Mutating a minibinder against a Propionivibrio acetyltransferase

The target is an acetyltransferase (GNAT) domain-containing protein from Propionivibrio.

Target sequence: MSSPEEIHYSVSARLDAEELGQLLAAAAGSAYTEAMLTRLIEGSTAYVTARAGDRLVGFGRLLSDGAVTAYINNMAVSPDHQDRGIGGRLLDLLVETAGEVKSIYLYTDTADAFYLRHDFRPSEKRLYVRRRDDTSSIDAPQS

Starting binder: QRNPFANALIYLTRNGRYLEDYFRLGISARELRRRFEEALRAAGGDEERAARIYAERLEEIRRAA

The predicted pose of the binder on its target:
């Protein structure tokens, strides 16, 4: 294997909503609006990026109170850069960035083996979710 | 700031290239954090000074490789 491109990792570096949206759509099928992505970037305690040159090829983010609870979400690696250790590097950076918090949580539909290899285990307690109705006033036209 | 390690990495990696240099040298994310904790102790808990000490020590490692 040659080393035709170097992967650069950063923590909470400048990140455009448009390029993040493209990565999440390609890697996870996610369809966030640019407004949601902007708030996601600004509202995360930290996030990590992987770049091949200027191209965003990996992402993950952390929500944390710095002591008790942290969540990792939106882990994504571009389909054409998978199986190169990028996801593991991103996850390791996020776990270390969470530091000494008591617990780090995530949920995954399809990546159980990956997270089990990185010392995550299924929770013994059930996760409950409350979903906002799409007819809610937050997403209604404002004009 | 509630995440001094993340802030130190931001200070260190203004162009993102520095983290890959350390990974290539076999320095894991966990070791990056341990070295930050050492710099923080050397700085007497001063996070801004710790970030500067941390960046200086990591640059010395990179140059020596």
């Amino acid at each position: 294997m040659s080393s035709p491109e170097e992967i650069h990792y950063s923590v909470s570096a400048r990140l455009d909503a448009e390029e993040l949206g493209q990565l999440l759509a390609a890697a996870a099928g996610s369809a966030y609006t640019e407004a949601m992505l902007t708030r996601l970037i600004e509202g995360s305690t930290a996030y990590v990026t992987a770049r091949a040159g200027d191209r965003l090829v990996g992402f993950g983010r952390l929500l944390s109170d710095g002591a008790v609870t942290a969540y990792i979400n939106n882990m994504a690696v571009s389909p054409d850069h998978q199986d190169r250790g990028i996801g593991g590097r991103l996850l390791d950076l996020l776990v270390e960035t969470a530091g000494e918090v008591k617990s780090i949580y995530l949920y995954t539909d399809t990546a159980d083996a990956f997270y089990l290899r990185h010392d995550f285990r299924p929770s013994e307690k059930r996760l409950y979710v409350r979903r906002r109705d799409d007819t809610s006033s937050i997403d209604a036209p404002q004009s | 700031q509630r995440n001094p390690f993340a802030n130190a990495l931001i200070y260190l990696t203004r162009n993102g290239r520095y983290l890959e240099d350390y990974f290539r040298l076999g320095i894991s994310a966990r070791e990056l954090r341990r070295r930050f904790e050492e710099a923080l102790r050397a700085a007497g808990g001063d996070e801004e000074r710790a970030a500067r000490i941390y960046a200086e020590r990591l640059e010395e490692i990179r140059r020596a490789a």

Every effect reported here rests on a computer model's assessment of a predicted interface, so neither structures nor outcomes are measured.

Q: Step 1 makes the binder mutations R17E/E20I/E37D. R17 has no steady partner, E20 rests against target E6, I7 and H8, and E37 lies near the like-charged target E100. What happens?

A: The variant is predicted to bind worse and cannot be placed reliably. Isoleucine may suit the polar surroundings of position 20 poorly, though any of the three could be responsible. The starting design remains the incumbent, the best so far, on which each step builds.

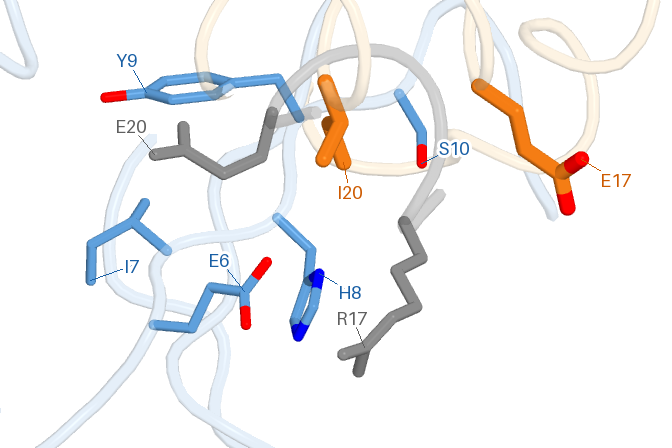
Binder E20I and R17E are overlaid on the earlier pose near target E6, I7 and H8, with old side chains gray, new ones orange and target residues blue. Only one of the repeated predictions is pictured each time, with dashes for its possible hydrogen bonds; a bond that most other predictions lack is treated as absent in the text.

Q: Step 2 is N3D/F23I. Binder N3 hydrogen-bonds to the backbone of target T97, and F23 leans on target Y9, R89 and L93. How does it fare?

A: It is predicted to bind far worse, with no dependable pose. A smaller, branched isoleucine probably covers less of the surface under the ring, and the new charge may add a cost.

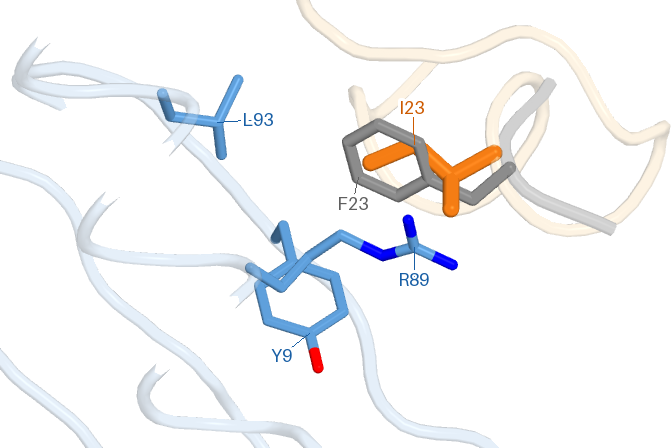
Binder F23I is overlaid on the earlier pose beside target Y9, R89 and L93.

Q: In step 3, what does L9Q/E20M do? Binder L9, in helix 1, touches target V11, while E20, in helix 2, meets target E6, I7 and H8.

A: The pair is predicted to diminish binding sharply. The pose is uncertain, but polar glutamine is a plausible mismatch for a valine.

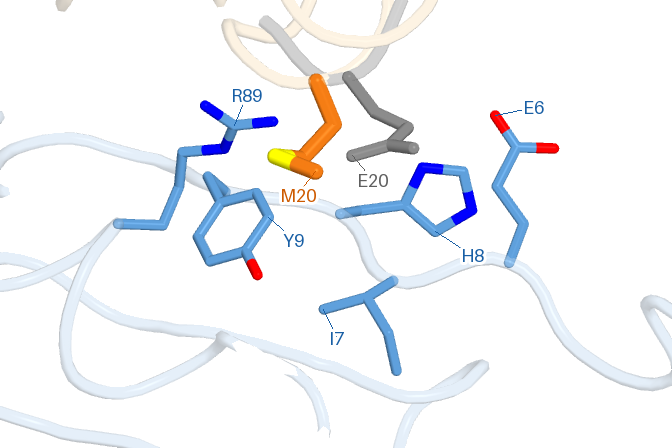
Binder E20M is overlaid on the earlier pose near target E6, I7 and H8.

Q: Step 4 tries L19N/E37N. Binder L19 sits against target Y9 and L93, and E37 is close to target E100. Which way does it go?

A: It greatly underperforms in silico and has no settled placement. Putting an amide on a hydrophobic patch likely outweighs any relief of charge repulsion.

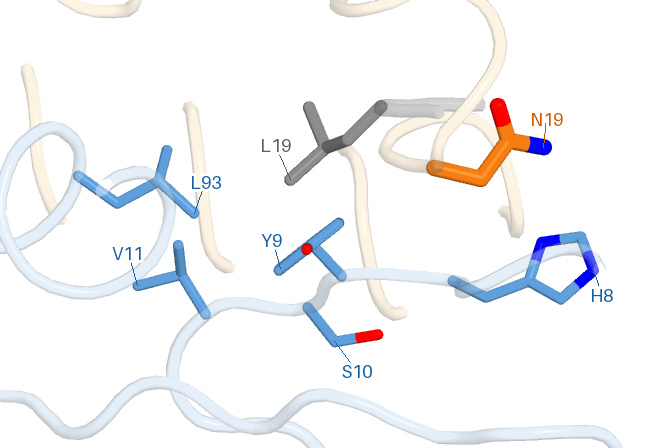
Binder L19N is shown with target Y9, V11 and L93.

Q: What about F5H/A6M in step 5? Binder F5 lies across target E96 and T97, while A6 only grazes target V11 and T97.

A: These mutations are predicted to be deleterious, leaving the pose unclear. The more polar histidine may be a poor substitute for phenylalanine, but its effect cannot be separated from methionine's.

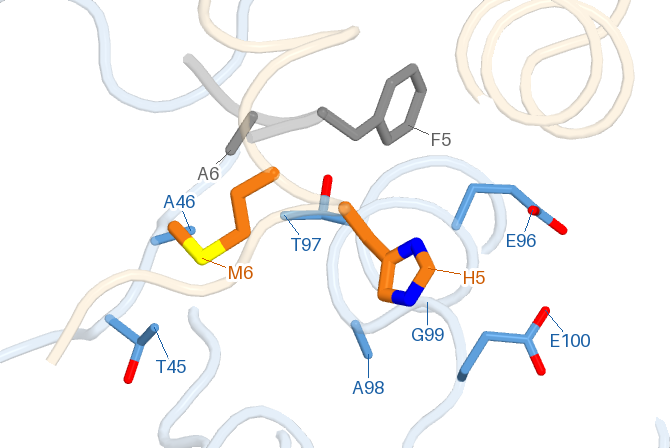
Binder F5H and A6M appear with target A46, E96 and T97.

Q: Step 6 brings N3F/A6L/E31Q. Binder N3 bonds to the backbone of target T97, A6 skims target V11 and T97, and E31 has no steady partner. What is the result?

A: The variant is predicted to bind far better and becomes the incumbent. F3 nestles among target T45, S64, D65, G66 and A98, and L6 reaches target A46 and T97, while Q31 makes no lasting contact. The two larger hydrophobic groups probably fill space beside small target residues, although no mutation is tested alone.

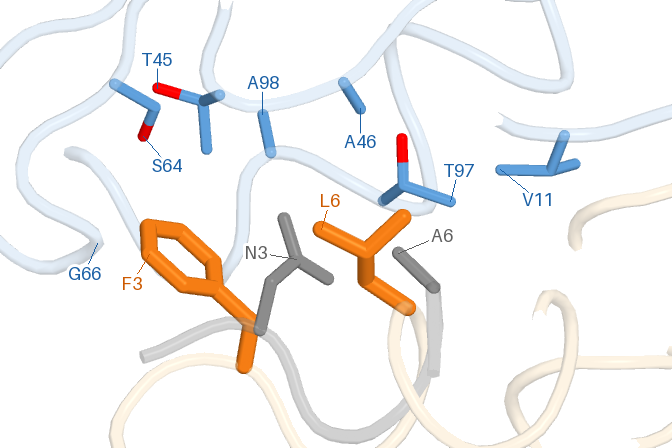
Binder N3F and A6L are shown among target T45, A46, S64, G66, T97 and A98.

Q: Step 7 is Q1P/Y54F. Neither binder Q1, at the chain's start, nor Y54, in helix 4, steadily touches the target. What follows?

A: The pair is predicted to boost binding and is carried forward. Neither new residue gains a steady partner, though binder E20 picks up contact with target I7. The contacts do not clearly explain the gain.

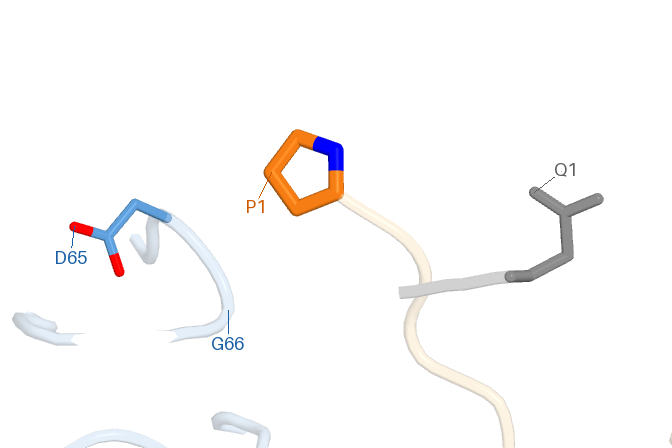
Binder Q1P appears near target D65 and G66, with the old binder overlaid on the new pose.

Q: How does F5L/L6V do in step 8? Binder F5 covers target E96 and T97, and L6 touches target A46 and T97.

A: It underperforms the incumbent by a wide margin in silico. V6 keeps both partners, but L5 retains only target T97. Trimming both side chains probably loosens the fit.

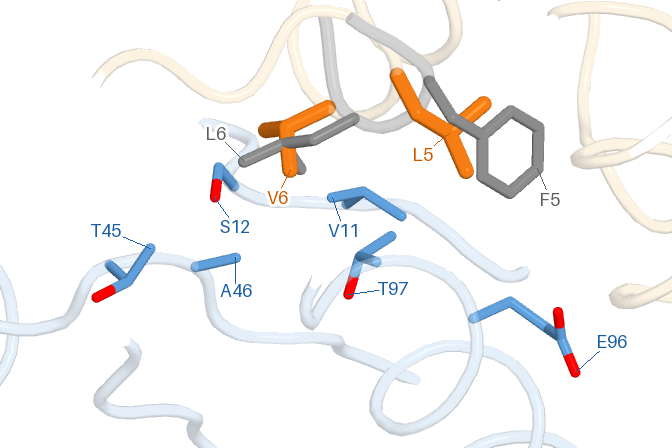
Binder L6V and F5L are shown with target A46, E96 and T97.

Q: Step 9 makes F5N/R33H. Binder F5 rests on target E96 and T97, and R33, in helix 3, forms a salt bridge with that same E96. What is the effect?

A: Binding is predicted to be far worse, and no trustworthy pose emerges. Asparagine lacks the ring and histidine is mostly uncharged, so both holds on target E96 may weaken.

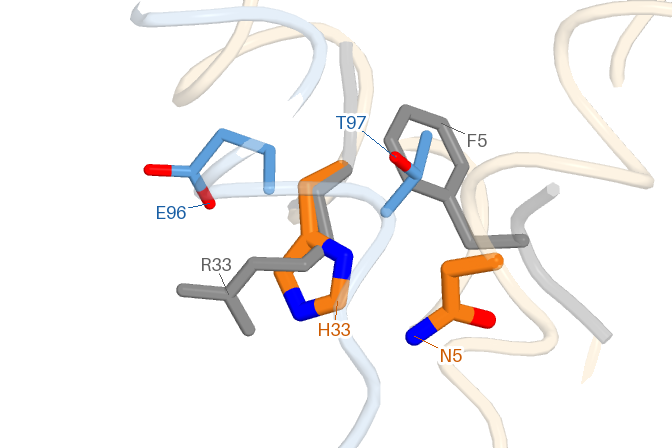
Binder F5N and R33H are overlaid on the earlier pose by target E96 and T97.

Q: Step 10 is Y18E/R33L. Binder Y18 brushes target H8, and R33 pairs with target E96. How does this compare?

A: The combination is predicted to be strongly deleterious. E18 gains a hydrogen bond to target H8, but L33 hardly reaches target E96, and binder E20 loses its bond to the backbone of target Y9. The lost salt bridge is a likely contributor.

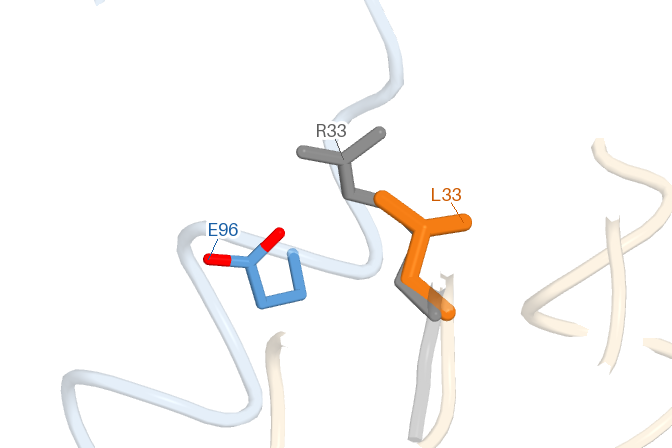
Binder R33L is shown beside target E96.

Q: What comes of F3Q/A29I in step 11? Binder F3 contacts target T45, S64, G66 and A98, while A29 sits against target D92, L93 and E96.

A: The design is predicted to bind much worse, with its placement in doubt. Glutamine gives up the ring's flat surface, and isoleucine may crowd a spot where alanine fits closely.

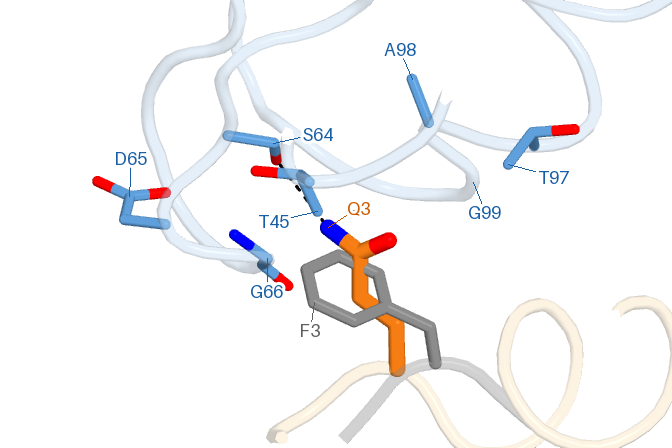
Binder F3Q appears among target T45, S64, G66 and A98.

Q: Step 12 tries F3L/E20L/A29N. Binder F3 and A29 have those same partners, and E20 hydrogen-bonds to target H8 and the backbone of target Y9. Better or worse?

A: It underperforms heavily in silico, without a reliable pose. Losing the ring, removing a hydrogen-bonding carboxylate and enlarging the alanine could each contribute.

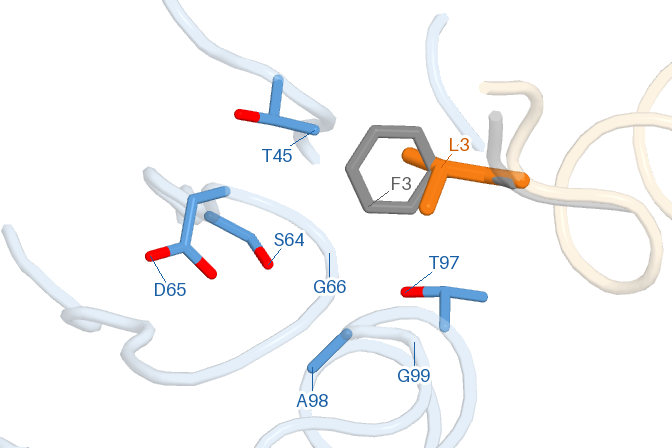
Binder F3L is overlaid on the earlier pose near target T45, S64, G66 and A98.

Q: Step 13 introduces L9E/D21E/R30Q. Binder L9 touches target V11, D21 lies near the like-charged target E6, and R30 forms a salt bridge with target E96. What happens?

A: The mutations are predicted to diminish binding greatly, and the pose is unresolved. Placing a charge against valine while removing a favorable charge pair is a plausible cause.

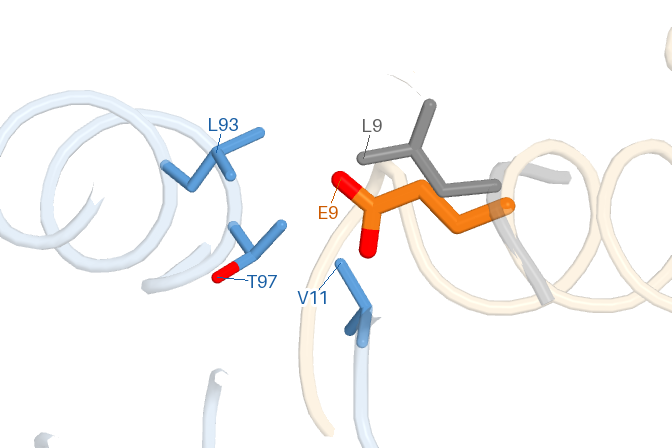
Binder L9E is overlaid on the earlier pose beside target V11, L93 and T97.

Q: Step 14 is L19F/F23W. Binder L19 and F23 share target Y9 and L93, and F23 also meets target R89. How does it fare?

A: This variant outperforms the incumbent in silico and replaces it. F19 adds contacts with target S10 and V11 and a backbone-to-backbone hydrogen bond with target Y9, while W23 keeps the old partners. Binder T13 now bonds to the backbone of target V11, though binder F3 and E20 shed some contacts. Together, the larger rings probably cover this hydrophobic patch more fully.

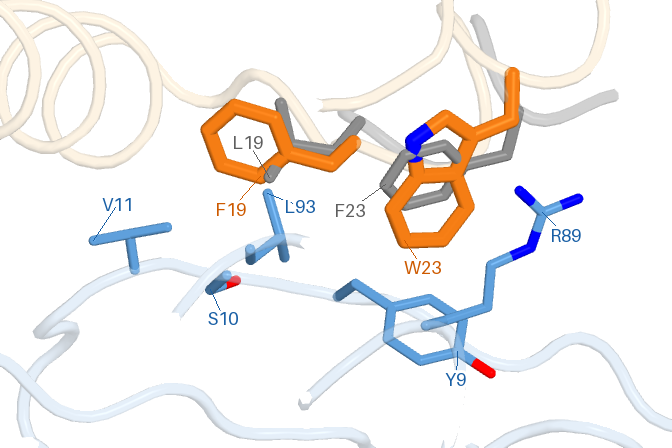
Binder L19F and F23W are shown against target Y9, S10, V11, R89 and L93.

Q: What does F3Q/F19L/A29L do in step 15? Binder F3 touches target T45 and S64 through G66, F19 covers target Y9 through V11 and L93, and A29 faces target D92, L93 and E96.

A: It is predicted to be highly deleterious, with no firm placement. As in steps 11 and 12, losing F3 coincides with enlarging A29, so their costs remain entangled, here with the reversal at 19 too.

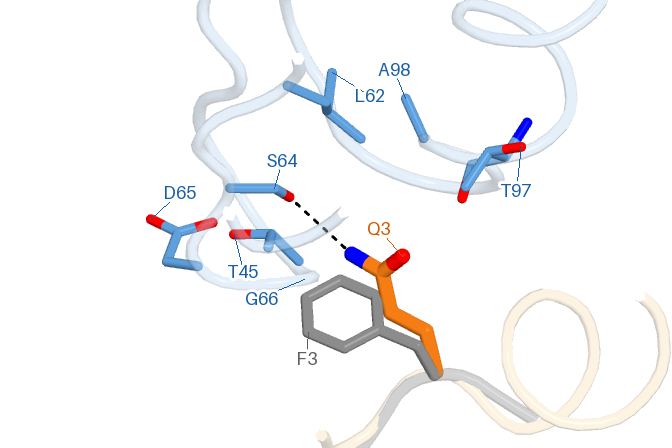
Binder F3Q appears with target T45, S64, D65 and G66.

Q: Step 16 makes P1A/F5M. Binder P1 by now touches target D65, and F5 still lies on target E96 and T97. What is the outcome?

A: The variant is predicted to bind worse. A1 has no steady partner and M5 merely grazes target E96, although binder R33 gains contact with target E96 and G99. Flexible methionine may replace a flat ring poorly, and losing proline may also matter.

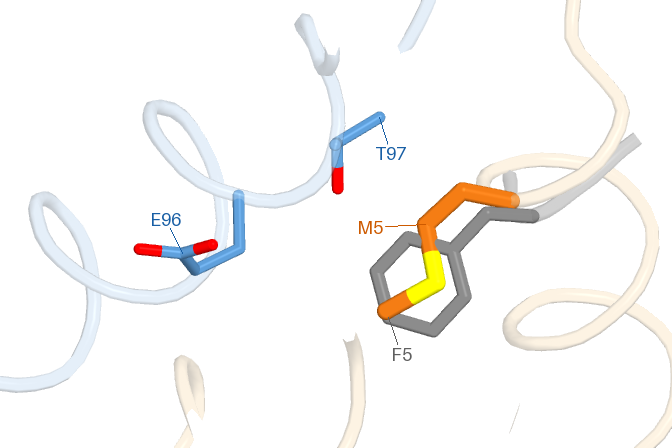
Binder F5M is shown by target E96 and T97.

Q: Step 17 tries L9W/R24N. Binder L9 meets target V11, and R24 forms a salt bridge with target E6. Which way does it go?

A: The pair is predicted to diminish binding severely, leaving no credible pose. Tryptophan may be too bulky here, and asparagine cannot supply arginine's charge.

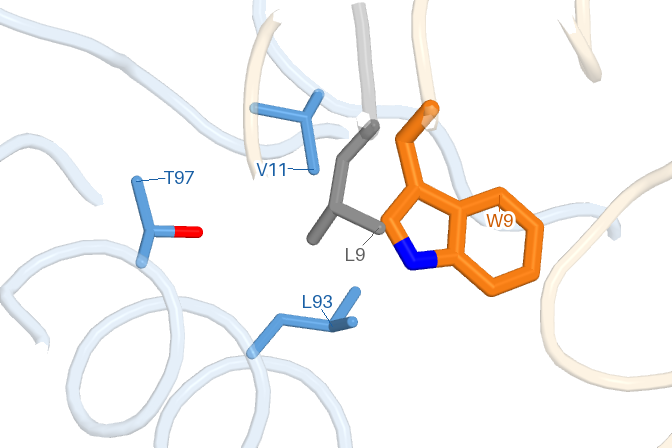
Binder L9W appears beside target V11, L93 and T97.

Q: Step 18 is F3Y/R33G. Binder F3 sits by target T45 and S64 through G66, while R33 now bonds to the backbone of target E96 and pairs with target E100. What results?

A: The design is predicted to bind far worse and cannot be positioned with confidence. The added hydroxyl may not fit, and glycine removes the arginine's interactions while possibly destabilizing helix 3.

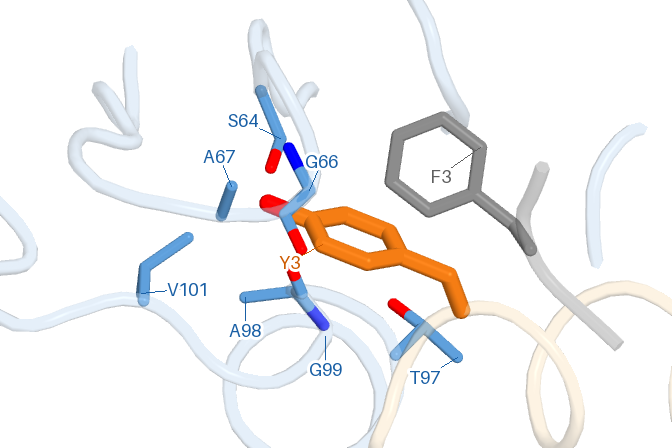
Binder F3Y is overlaid on the earlier pose near target S64, G66 and A98.

The best design overall comes from step 14. It carries Q1P/N3F/A6L/L19F/F23W/E31Q/Y54F, has a confidently modelled interface and is predicted to bind far better than the start.

Final binder: PRFPFLNALIYLTRNGRYFEDYWRLGISARQLRRRFEEALRAAGGDEERAARIFAERLEEIRRAA

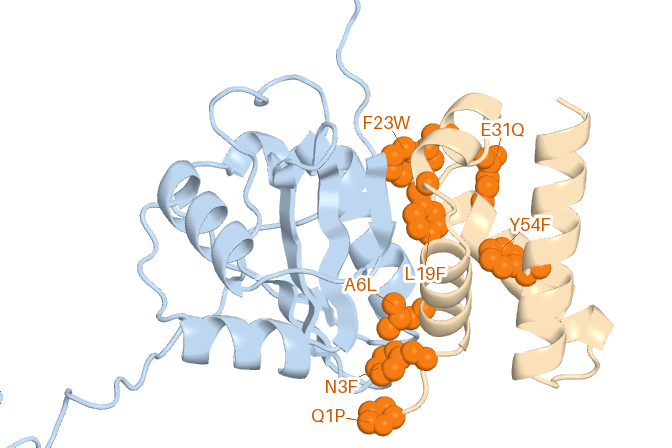
The final complex shows the target in pale blue and the binder in pale orange, with side chains that differ from the start as orange spheres.

Because mutations always come in groups, preferences at single positions are inferences. The predictions favor hydrophobic coverage of two areas. Binder F3, F5 and L6 cover the surface around target T45, G66 and T97, while the large aromatics F19 and W23, with the medium-sized L9, cover target Y9, V11 and L93. Around these, they favor keeping a small binder residue at 29, a hydrogen-bonding glutamate at 20, and arginines at 24, 30 and 33 facing target E6, E96 and E100. They disfavor shrinking the hydrophobic anchors or making them polar, adding bulk at binder positions 9 or 29, and removing those positive charges.